# Editing a nanobody against a bacterial lysozyme inhibitor

The surface this nanobody covered was mostly loops, with a few strand residues, and mixed charged side chains with nonpolar ones. It belongs to the bacterial membrane-bound lysozyme inhibitor of c-type lysozyme. All structures here were computed, and every verdict on binding is a prediction drawn from those models, with nothing measured.

Target sequence: MKSTLLLFAIVLFMSCSTTKNTKESMDKAQNTAMETKKMIENGFLAGTISVSTAEGDCPFTIKVNGDEGSYFLDPINLDETYKIDGEKIWFTYNGLRMMNRCDKASPISIKEIQKRAE

Starting nanobody: QVQLQESGGGLVQAGGSLRLSCAASGNTISKSAMGWYRQAPGKEREFVAGILSSRHPNYADSVKGRFTISRDNAKNTVYLQMNSLKPEDTAVYYCAVAPRYSIYDDEDFYYWGQGTQVTVSS

Here is the predicted structure of the unmutated complex.
């Protein structure tokens, strides 16, 4: 009878520790998925800033992964705080009726922009 | 840095055709986008057609199917073939060349030509 009580207490502590670690990992994944879902539902696109010094390129572009492949946008009004190669963003934009400034990217004006964790 | 010479404007009857040319000189423009804008009296300058260094064209909706843009990279020249001209096509047509970009460029987006008058009579 005394040995059964000790085994029961040890199992409770081991279960609590394992459950805590699994719950924290699941909560983090759920929070990230919820943030992504909210941004998309609010009409935001996921993009990645690309910086180029190559001759004839636009210096700052946004790479977007569309349904039929990746494409690049040329933001004429990108704030200096986002001019970081590989910076992940959520953004909305308007297309511009202007001649392209470089071959690979269509010109846009950013409406809303923020940093993106994932 | 870049000089642009336009030619080929003039007076034409509705339904007629004109071919505009723009020769560019100065800095290397073989990798630059080139194109045409137009401005009618009392209106804002509007995009007409552009062409990438790859020769991929882009058109304003109002001219699509009637105008054809092309370029000769060896001559640094862009052309606008204008067919089925309408009175509303009457404007000064400006050649434009996108500058070469660097991280330090400011707000000047294009080099502009002097313009060539196109007048379409009804």

Numbering is sequential along each chain rather than by an antibody scheme. Edits were always to the binder, and each trial was built on and compared with the baseline, the best design up to then. The first baseline had no reliable placement on the target, so its contacts were unknown.

## Trial 1

Serine 53 to glycine in CDR2 came with tyrosine 110 to tryptophan in CDR3. The modelled interface deteriorated, and both edits were dropped. With no trustworthy pose, neither the added flexibility nor the larger ring could be blamed.

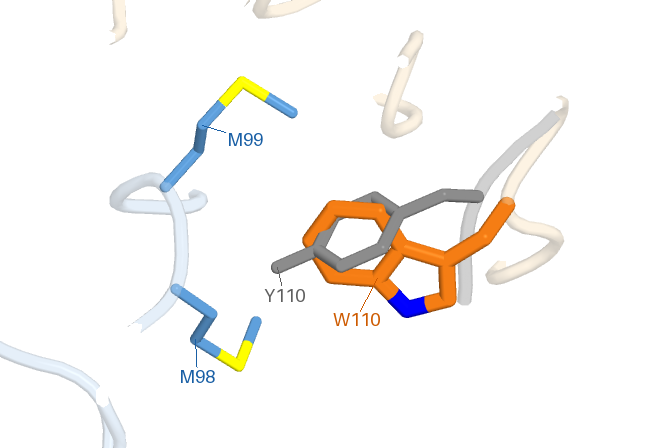
Tyrosine 110 to tryptophan with target Met98 and Met99; close-ups show old side chains in gray, new ones in orange and target residues in blue. Throughout, dashed lines are the polar contacts of just the one model drawn; a bond that most other predictions lack is treated as absent in the text.

## Trial 2

Leucine 52 to isoleucine in CDR2 was paired with tyrosine 110 to phenylalanine. Predicted binding stayed about the same. These conservative edits left the pose unresolved and were not kept.

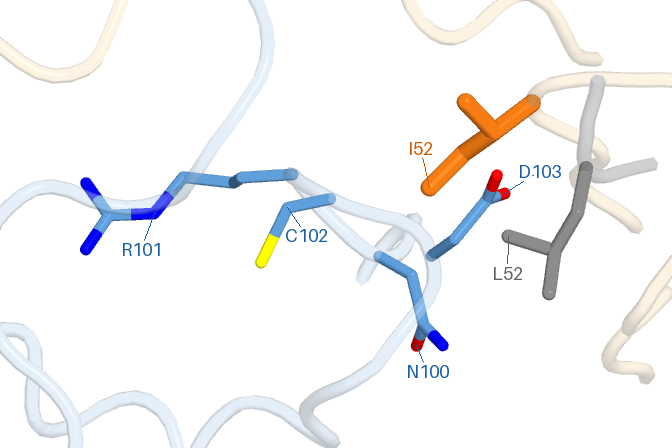
Leucine 52 to isoleucine with target Asn100 through Asp103.

## Trial 3

Two large hydrophobic side chains were removed: leucine 52 to glycine and, in CDR3, phenylalanine 109 to serine. The modelled interface held roughly level, so the baseline stood. Gly52 grazed target Asn100 and Asp103, while Ser109 found no consistent partner.

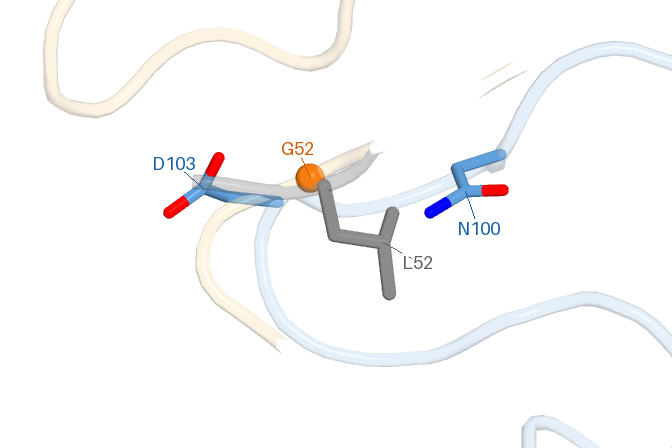
Leucine 52 to glycine with target Asn100 and Asp103.

## Trial 4

In CDR1, alanine 33 to methionine and methionine 34 to tyrosine joined leucine 52 to phenylalanine and tyrosine 110 to tryptophan. This was a poorer predicted binder and was discarded. Every edit added bulk, but no dependable pose showed whether crowding mattered.

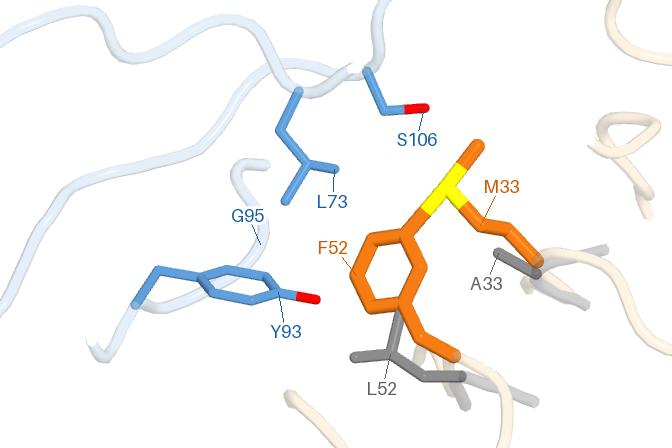
Leucine 52 to phenylalanine and alanine 33 to methionine with target Leu73, Tyr93, Gly95 and Ser106.

## Trial 5

The edits spanned all three CDRs: glycine 35 to serine, leucine 52 to isoleucine, serine 53 to leucine and proline 99 to glycine. The modelled interface deteriorated and the baseline stayed. Placement remained too uncertain to explain why.

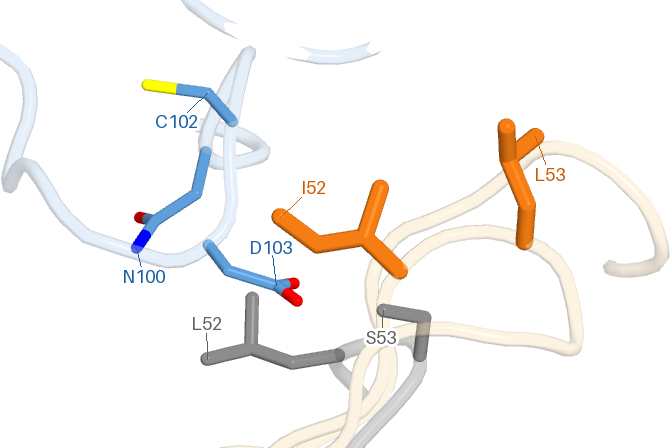
Leucine 52 to isoleucine and serine 53 to leucine with target Asn100, Cys102 and Asp103.

## Trial 6

Alanine 33 to glycine and glycine 35 to arginine were combined with leucine 52 to phenylalanine and, in CDR3, arginine 100 to tyrosine. Out came a poorer predicted binder, which was set aside without yielding reliable contacts.

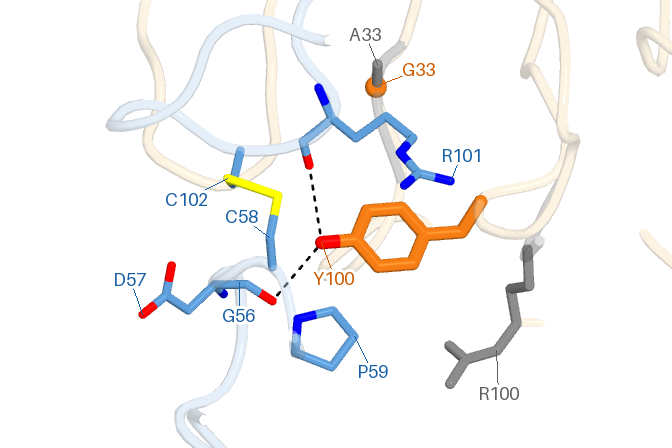
Arginine 100 to tyrosine and alanine 33 to glycine with target Gly56 through Pro59, Arg101 and Cys102.

## Trial 7

Leucine 52 to phenylalanine accompanied three CDR3 edits: proline 99 to tyrosine, isoleucine 103 to threonine and tyrosine 110 to asparagine. The modelled interface deteriorated, the pose stayed uncertain, and nothing was kept. Phe52 had now appeared in three losing variants, though never alone.

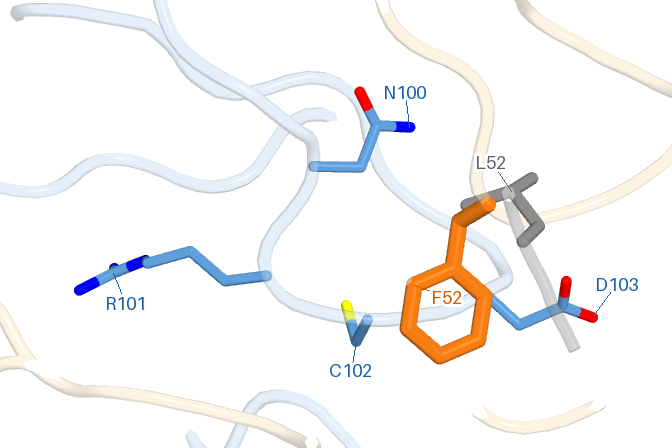
Leucine 52 to phenylalanine with target Asn100 through Asp103.

## Trial 8

Two CDR3 rings grew, through tyrosine 101 to tryptophan and phenylalanine 109 to tyrosine. The pair made a poorer predicted binder and was dropped. No credible pose offered a reason.

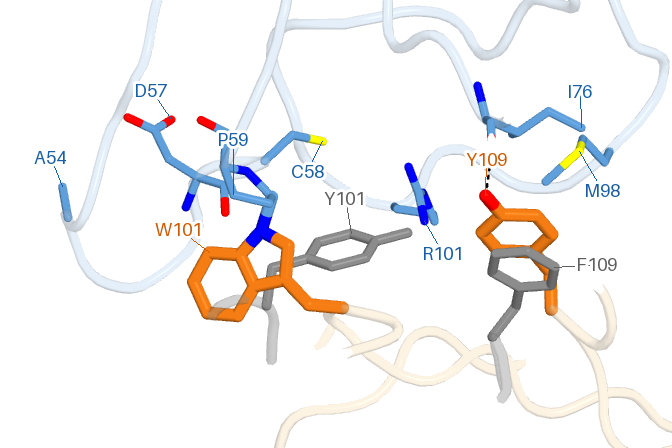
Tyrosine 101 to tryptophan and phenylalanine 109 to tyrosine with target Pro59, Ile76, Met98 and Arg101.

## Trial 9

This variant carried leucine 52 to valine, serine 53 to proline and tyrosine 110 to arginine. Predicted binding was essentially unchanged. The nanobody still lacked a settled position, and the baseline remained.

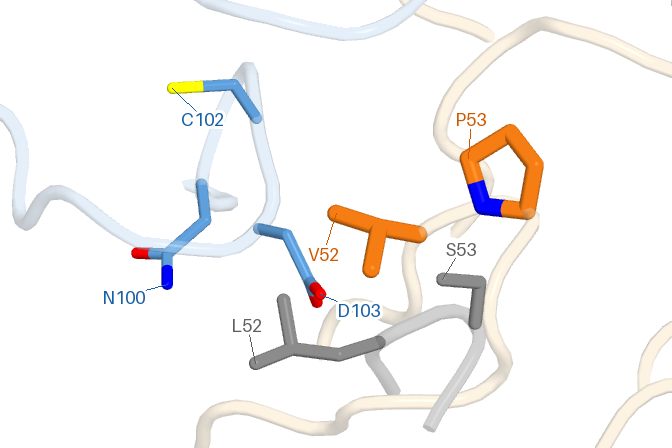
Leucine 52 to valine and serine 53 to proline with target Asn100, Cys102 and Asp103.

## Trial 10

CDR3 received tyrosine 101 to tryptophan, serine 102 to isoleucine and tyrosine 104 to arginine. The modelled interface improved, and this became the baseline.

A usable pose emerged, yet binder Trp101 had no consistent contact, and Ile102 and Arg104 only brushed target Arg101. Those contacts hardly explained the gain. The edits may instead have shaped the loop so that other residues could engage.

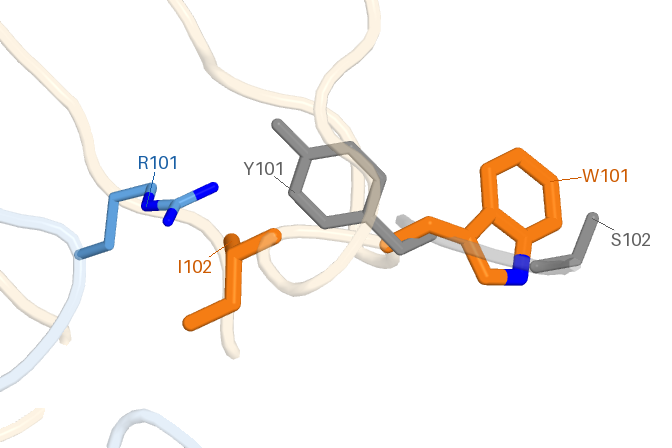
Tyrosine 101 to tryptophan and serine 102 to isoleucine with target Arg101.

## Trial 11

The edits were alanine 33 to glycine, leucine 52 to histidine and tyrosine 110 to leucine. In the baseline, Ala33 and Tyr110 rested against target Met99, and Leu52 lay along target Arg101, Cys102 and Asp103.

The modelled interface deteriorated sharply, no reliable pose survived, and the edits were discarded. Shrinking two partners of the target's flexible, hydrophobic methionine may have removed needed packing, though His52 could also have contributed.

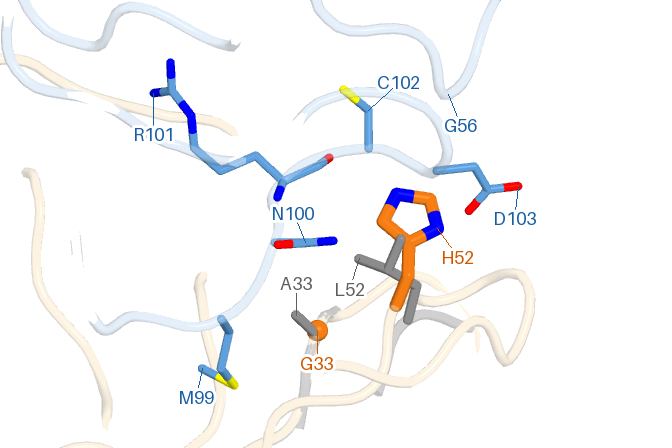
Leucine 52 to histidine and alanine 33 to glycine with target Gly56 and Met99 through Asp103.

## Trial 12

Alanine 33 to proline, leucine 52 to threonine and tyrosine 110 to phenylalanine altered those same contacts. With them came histidine 56 to arginine in CDR2, where the histidine had leaned on target Asp103 and hydrogen bonded to its backbone. The result was a better predicted binder, and all four edits were carried forward.

The pose shifted. Pro33 sat against target Asn100, Cys102 and Asp103, while Thr52 skimmed target Asn100 and Asp103. Arg56 preserved the backbone bond, and Phe110 reached both target Met99 and Arg101.

Binder Tyr37 gained a hydrogen bond to the backbone of target Met99, and binder Ser53 replaced Ser54 in bonding to target Asp103. Binder Lys31 lost its salt bridge to target Glu55, and binder Asn58 left target Met99. The new seating probably fitted the loop better overall, but no single edit could take credit.

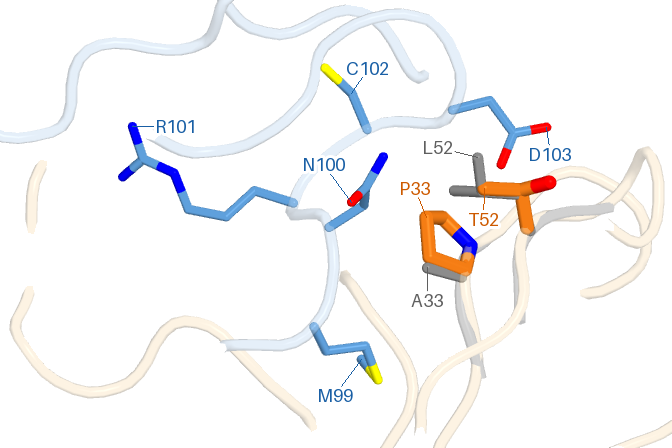
Alanine 33 to proline and leucine 52 to threonine with target Met99 through Asp103.

## Trial 13

Proline 33 to glutamate and arginine 56 to leucine changed two contacts around target Asp103. Alanine 96 to serine changed a CDR3 partner of target Met99. Arginine 100 to histidine replaced a residue that salt bridged to target Glu55 and shared a backbone hydrogen bond with target Gly56.

This was a far poorer predicted binder, with no dependable pose, and it was dropped. Removing two arginines and adding a carboxylate plausibly suited these acidic loops badly.

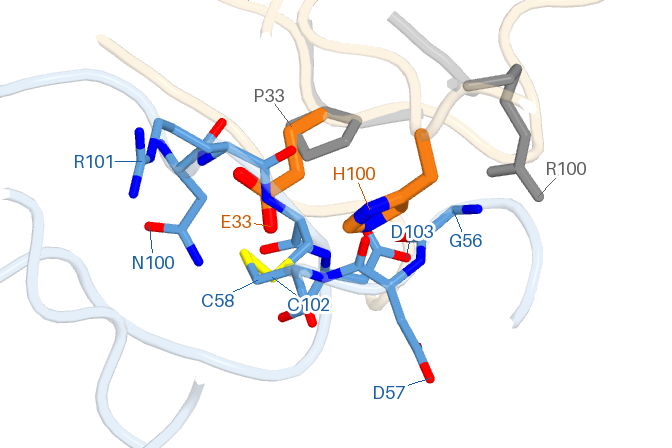
Arginine 100 to histidine and proline 33 to glutamate with target Gly56 through Cys58 and Asn100 through Asp103.

## Trial 14

Glycine 50 to leucine in CDR2 joined arginine 100 to phenylalanine and aspartate 105 to asparagine in CDR3. Gly50 had lightly touched target Met99, Arg100 had paired with target Glu55, and Asp105 had grazed target Ile76 and Arg101.

The modelled interface deteriorated badly, the pose became unreliable, and the baseline stood. Phenylalanine cannot form a salt bridge, and leucine may have crowded the target's methionine.

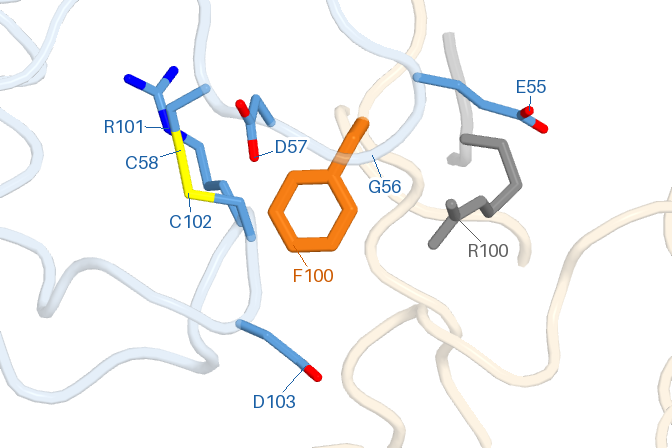
Arginine 100 to phenylalanine with target Glu55 through Cys58 and Arg101 through Asp103.

## Trial 15

Isoleucine 102 to glycine came with phenylalanine 109 to leucine. Ile102 had nestled against target Pro59, whereas Phe109 had no regular partner.

The variant was a much poorer predicted binder and was not kept. Its placement became uncertain, perhaps because glycine both removed a hydrophobic contact and loosened CDR3.

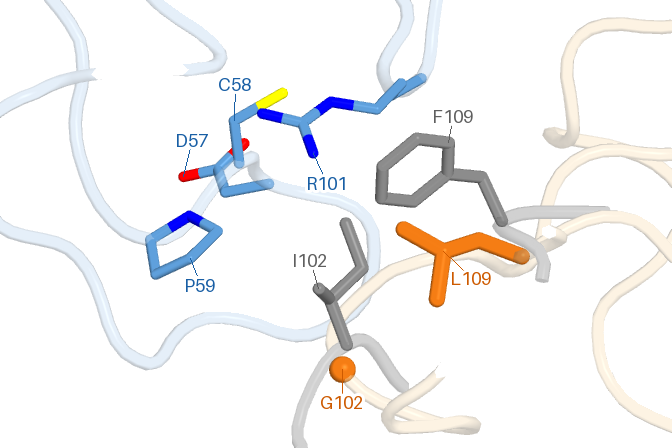
Isoleucine 102 to glycine and phenylalanine 109 to leucine with target Asp57 through Pro59 and Arg101.

## Trial 16

Isoleucine 102 to valine and phenylalanine 109 to leucine were tried with phenylalanine 110 to isoleucine. Ile102 had met target Pro59, Phe109 had lacked a partner, and Phe110 had covered target Met99 and Arg101. The modelled interface deteriorated, leaving the baseline in place.

None of the new side chains held a contact, suggesting that they reached less far. The pose shifted: binder Pro33 moved to target Arg101, and binder Thr52 and Ser54 gained hydrogen bonds to target Asp103.

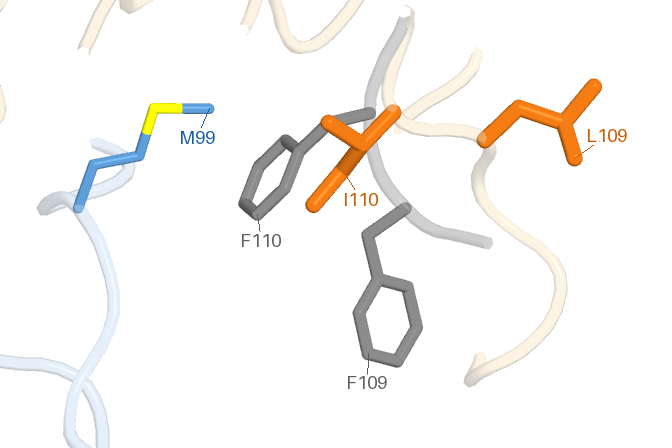
Phenylalanine 110 to isoleucine and phenylalanine 109 to leucine with target Met99.

## Trial 17

The edits were proline 33 to threonine, arginine 100 to glycine, isoleucine 102 to valine and phenylalanine 110 to alanine. The old residues had engaged the target around Cys102, Glu55, Pro59 and Met99, respectively. The modelled interface deteriorated steeply, and the set was discarded.

In a shifted pose, Thr33 touched target Met99 and bonded to the backbone of target Asn100. Gly100, Val102 and Ala110 merely brushed target Arg101, Lys83 and Met99, respectively. Binder Ser53 lost its bonds to target Asp103. Although binder Thr52 gained one and binder Lys31 regained target Glu55, these apparently could not offset the stripped-down CDR3.

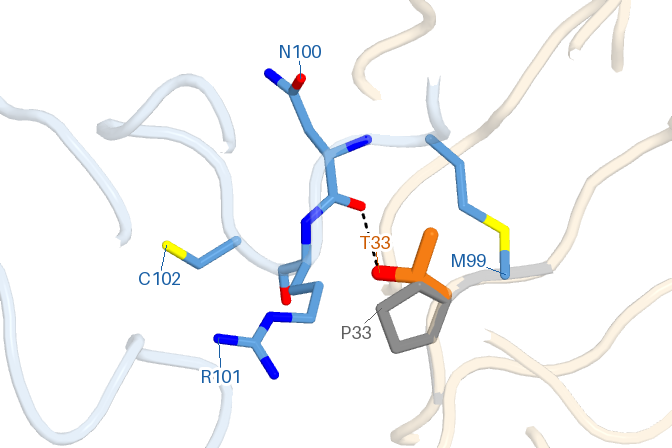
Proline 33 to threonine with target Met99 through Cys102.

## Trial 18

Methionine 34 to tyrosine was paired with aspartate 105 to arginine. Met34 had just reached target Met99, and Asp105 had grazed target Ile76 and Arg101. Together they made a better predicted binder, which became the baseline.

Tyr34 still only skimmed target Met99, and Arg105 had no lasting contact. Binder Pro33 moved to target Arg101, while binder Thr52 and Ser54 bonded to target Asp103. The same changes had accompanied a loss in trial 16, so they could not explain the gain alone. Here binder Phe110 also remained against the target, and the edits probably acted indirectly.

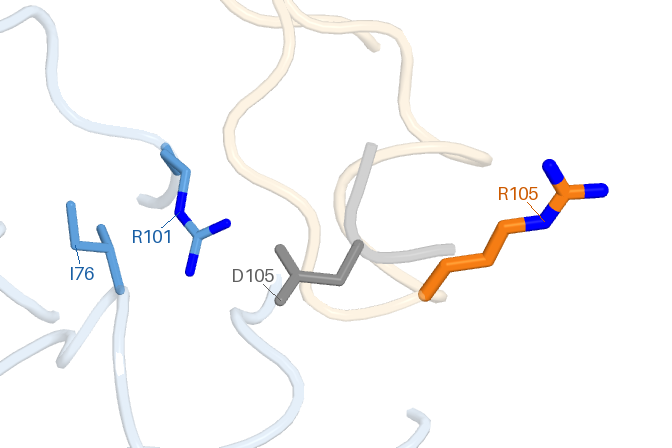
Aspartate 105 to arginine with target Ile76 and Arg101.

## What the predictions favor

The best design came from trial 18 and also carried the edits of trials 10 and 12. It was a far better predicted binder than the start, although its modelled interface was only moderately confident.

Final nanobody: QVQLQESGGGLVQAGGSLRLSCAASGNTISKSPYGWYRQAPGKEREFVAGITSSRRPNYADSVKGRFTISRDNAKNTVYLQMNSLKPEDTAVYYCAVAPRWIIRRDEDFFYWGQGTQVTVSS

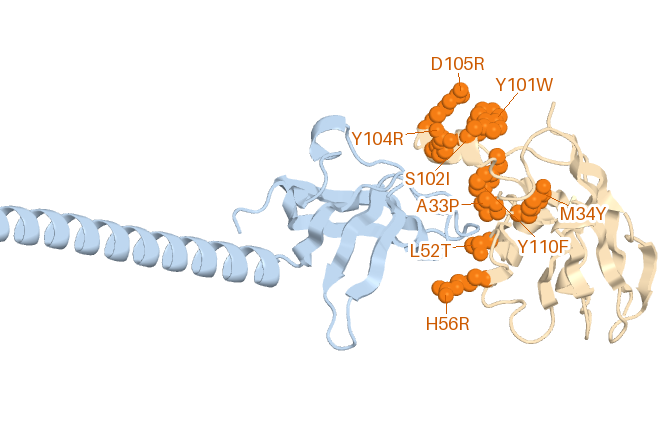
The whole final complex, with the target in pale blue, the binder in pale orange and side chains that differ from the start as orange spheres.

The predictions favored hydrophobic cover for target Met98 and Met99, supplied by binder Phe47, Phe110 and Pro33. The backbones of those two methionines took hydrogen bonds from binder Asn58 and Tyr37, respectively. Target Asp103 suited hydrogen bond donors: binder Thr52 and Ser54, with Arg56 at its backbone.

Charge preferences were local. The target's Glu55 to Asp57 loop suited long, basic side chains, with binder Lys31 forming a salt bridge and binder Arg100 bonding to the backbone. Target Lys83 and Arg101 paired with an acid, binder Asp106, despite the like charge of nearby target Asp74. Binder Ile103 added nonpolar contact with target Arg101.

The models argued against replacing binder Arg100, shrinking Ile102, putting a small or aliphatic residue at 110, or placing a ring at 52. Each accompanied losses wherever it was tried, but always alongside other edits, so these remain inferences.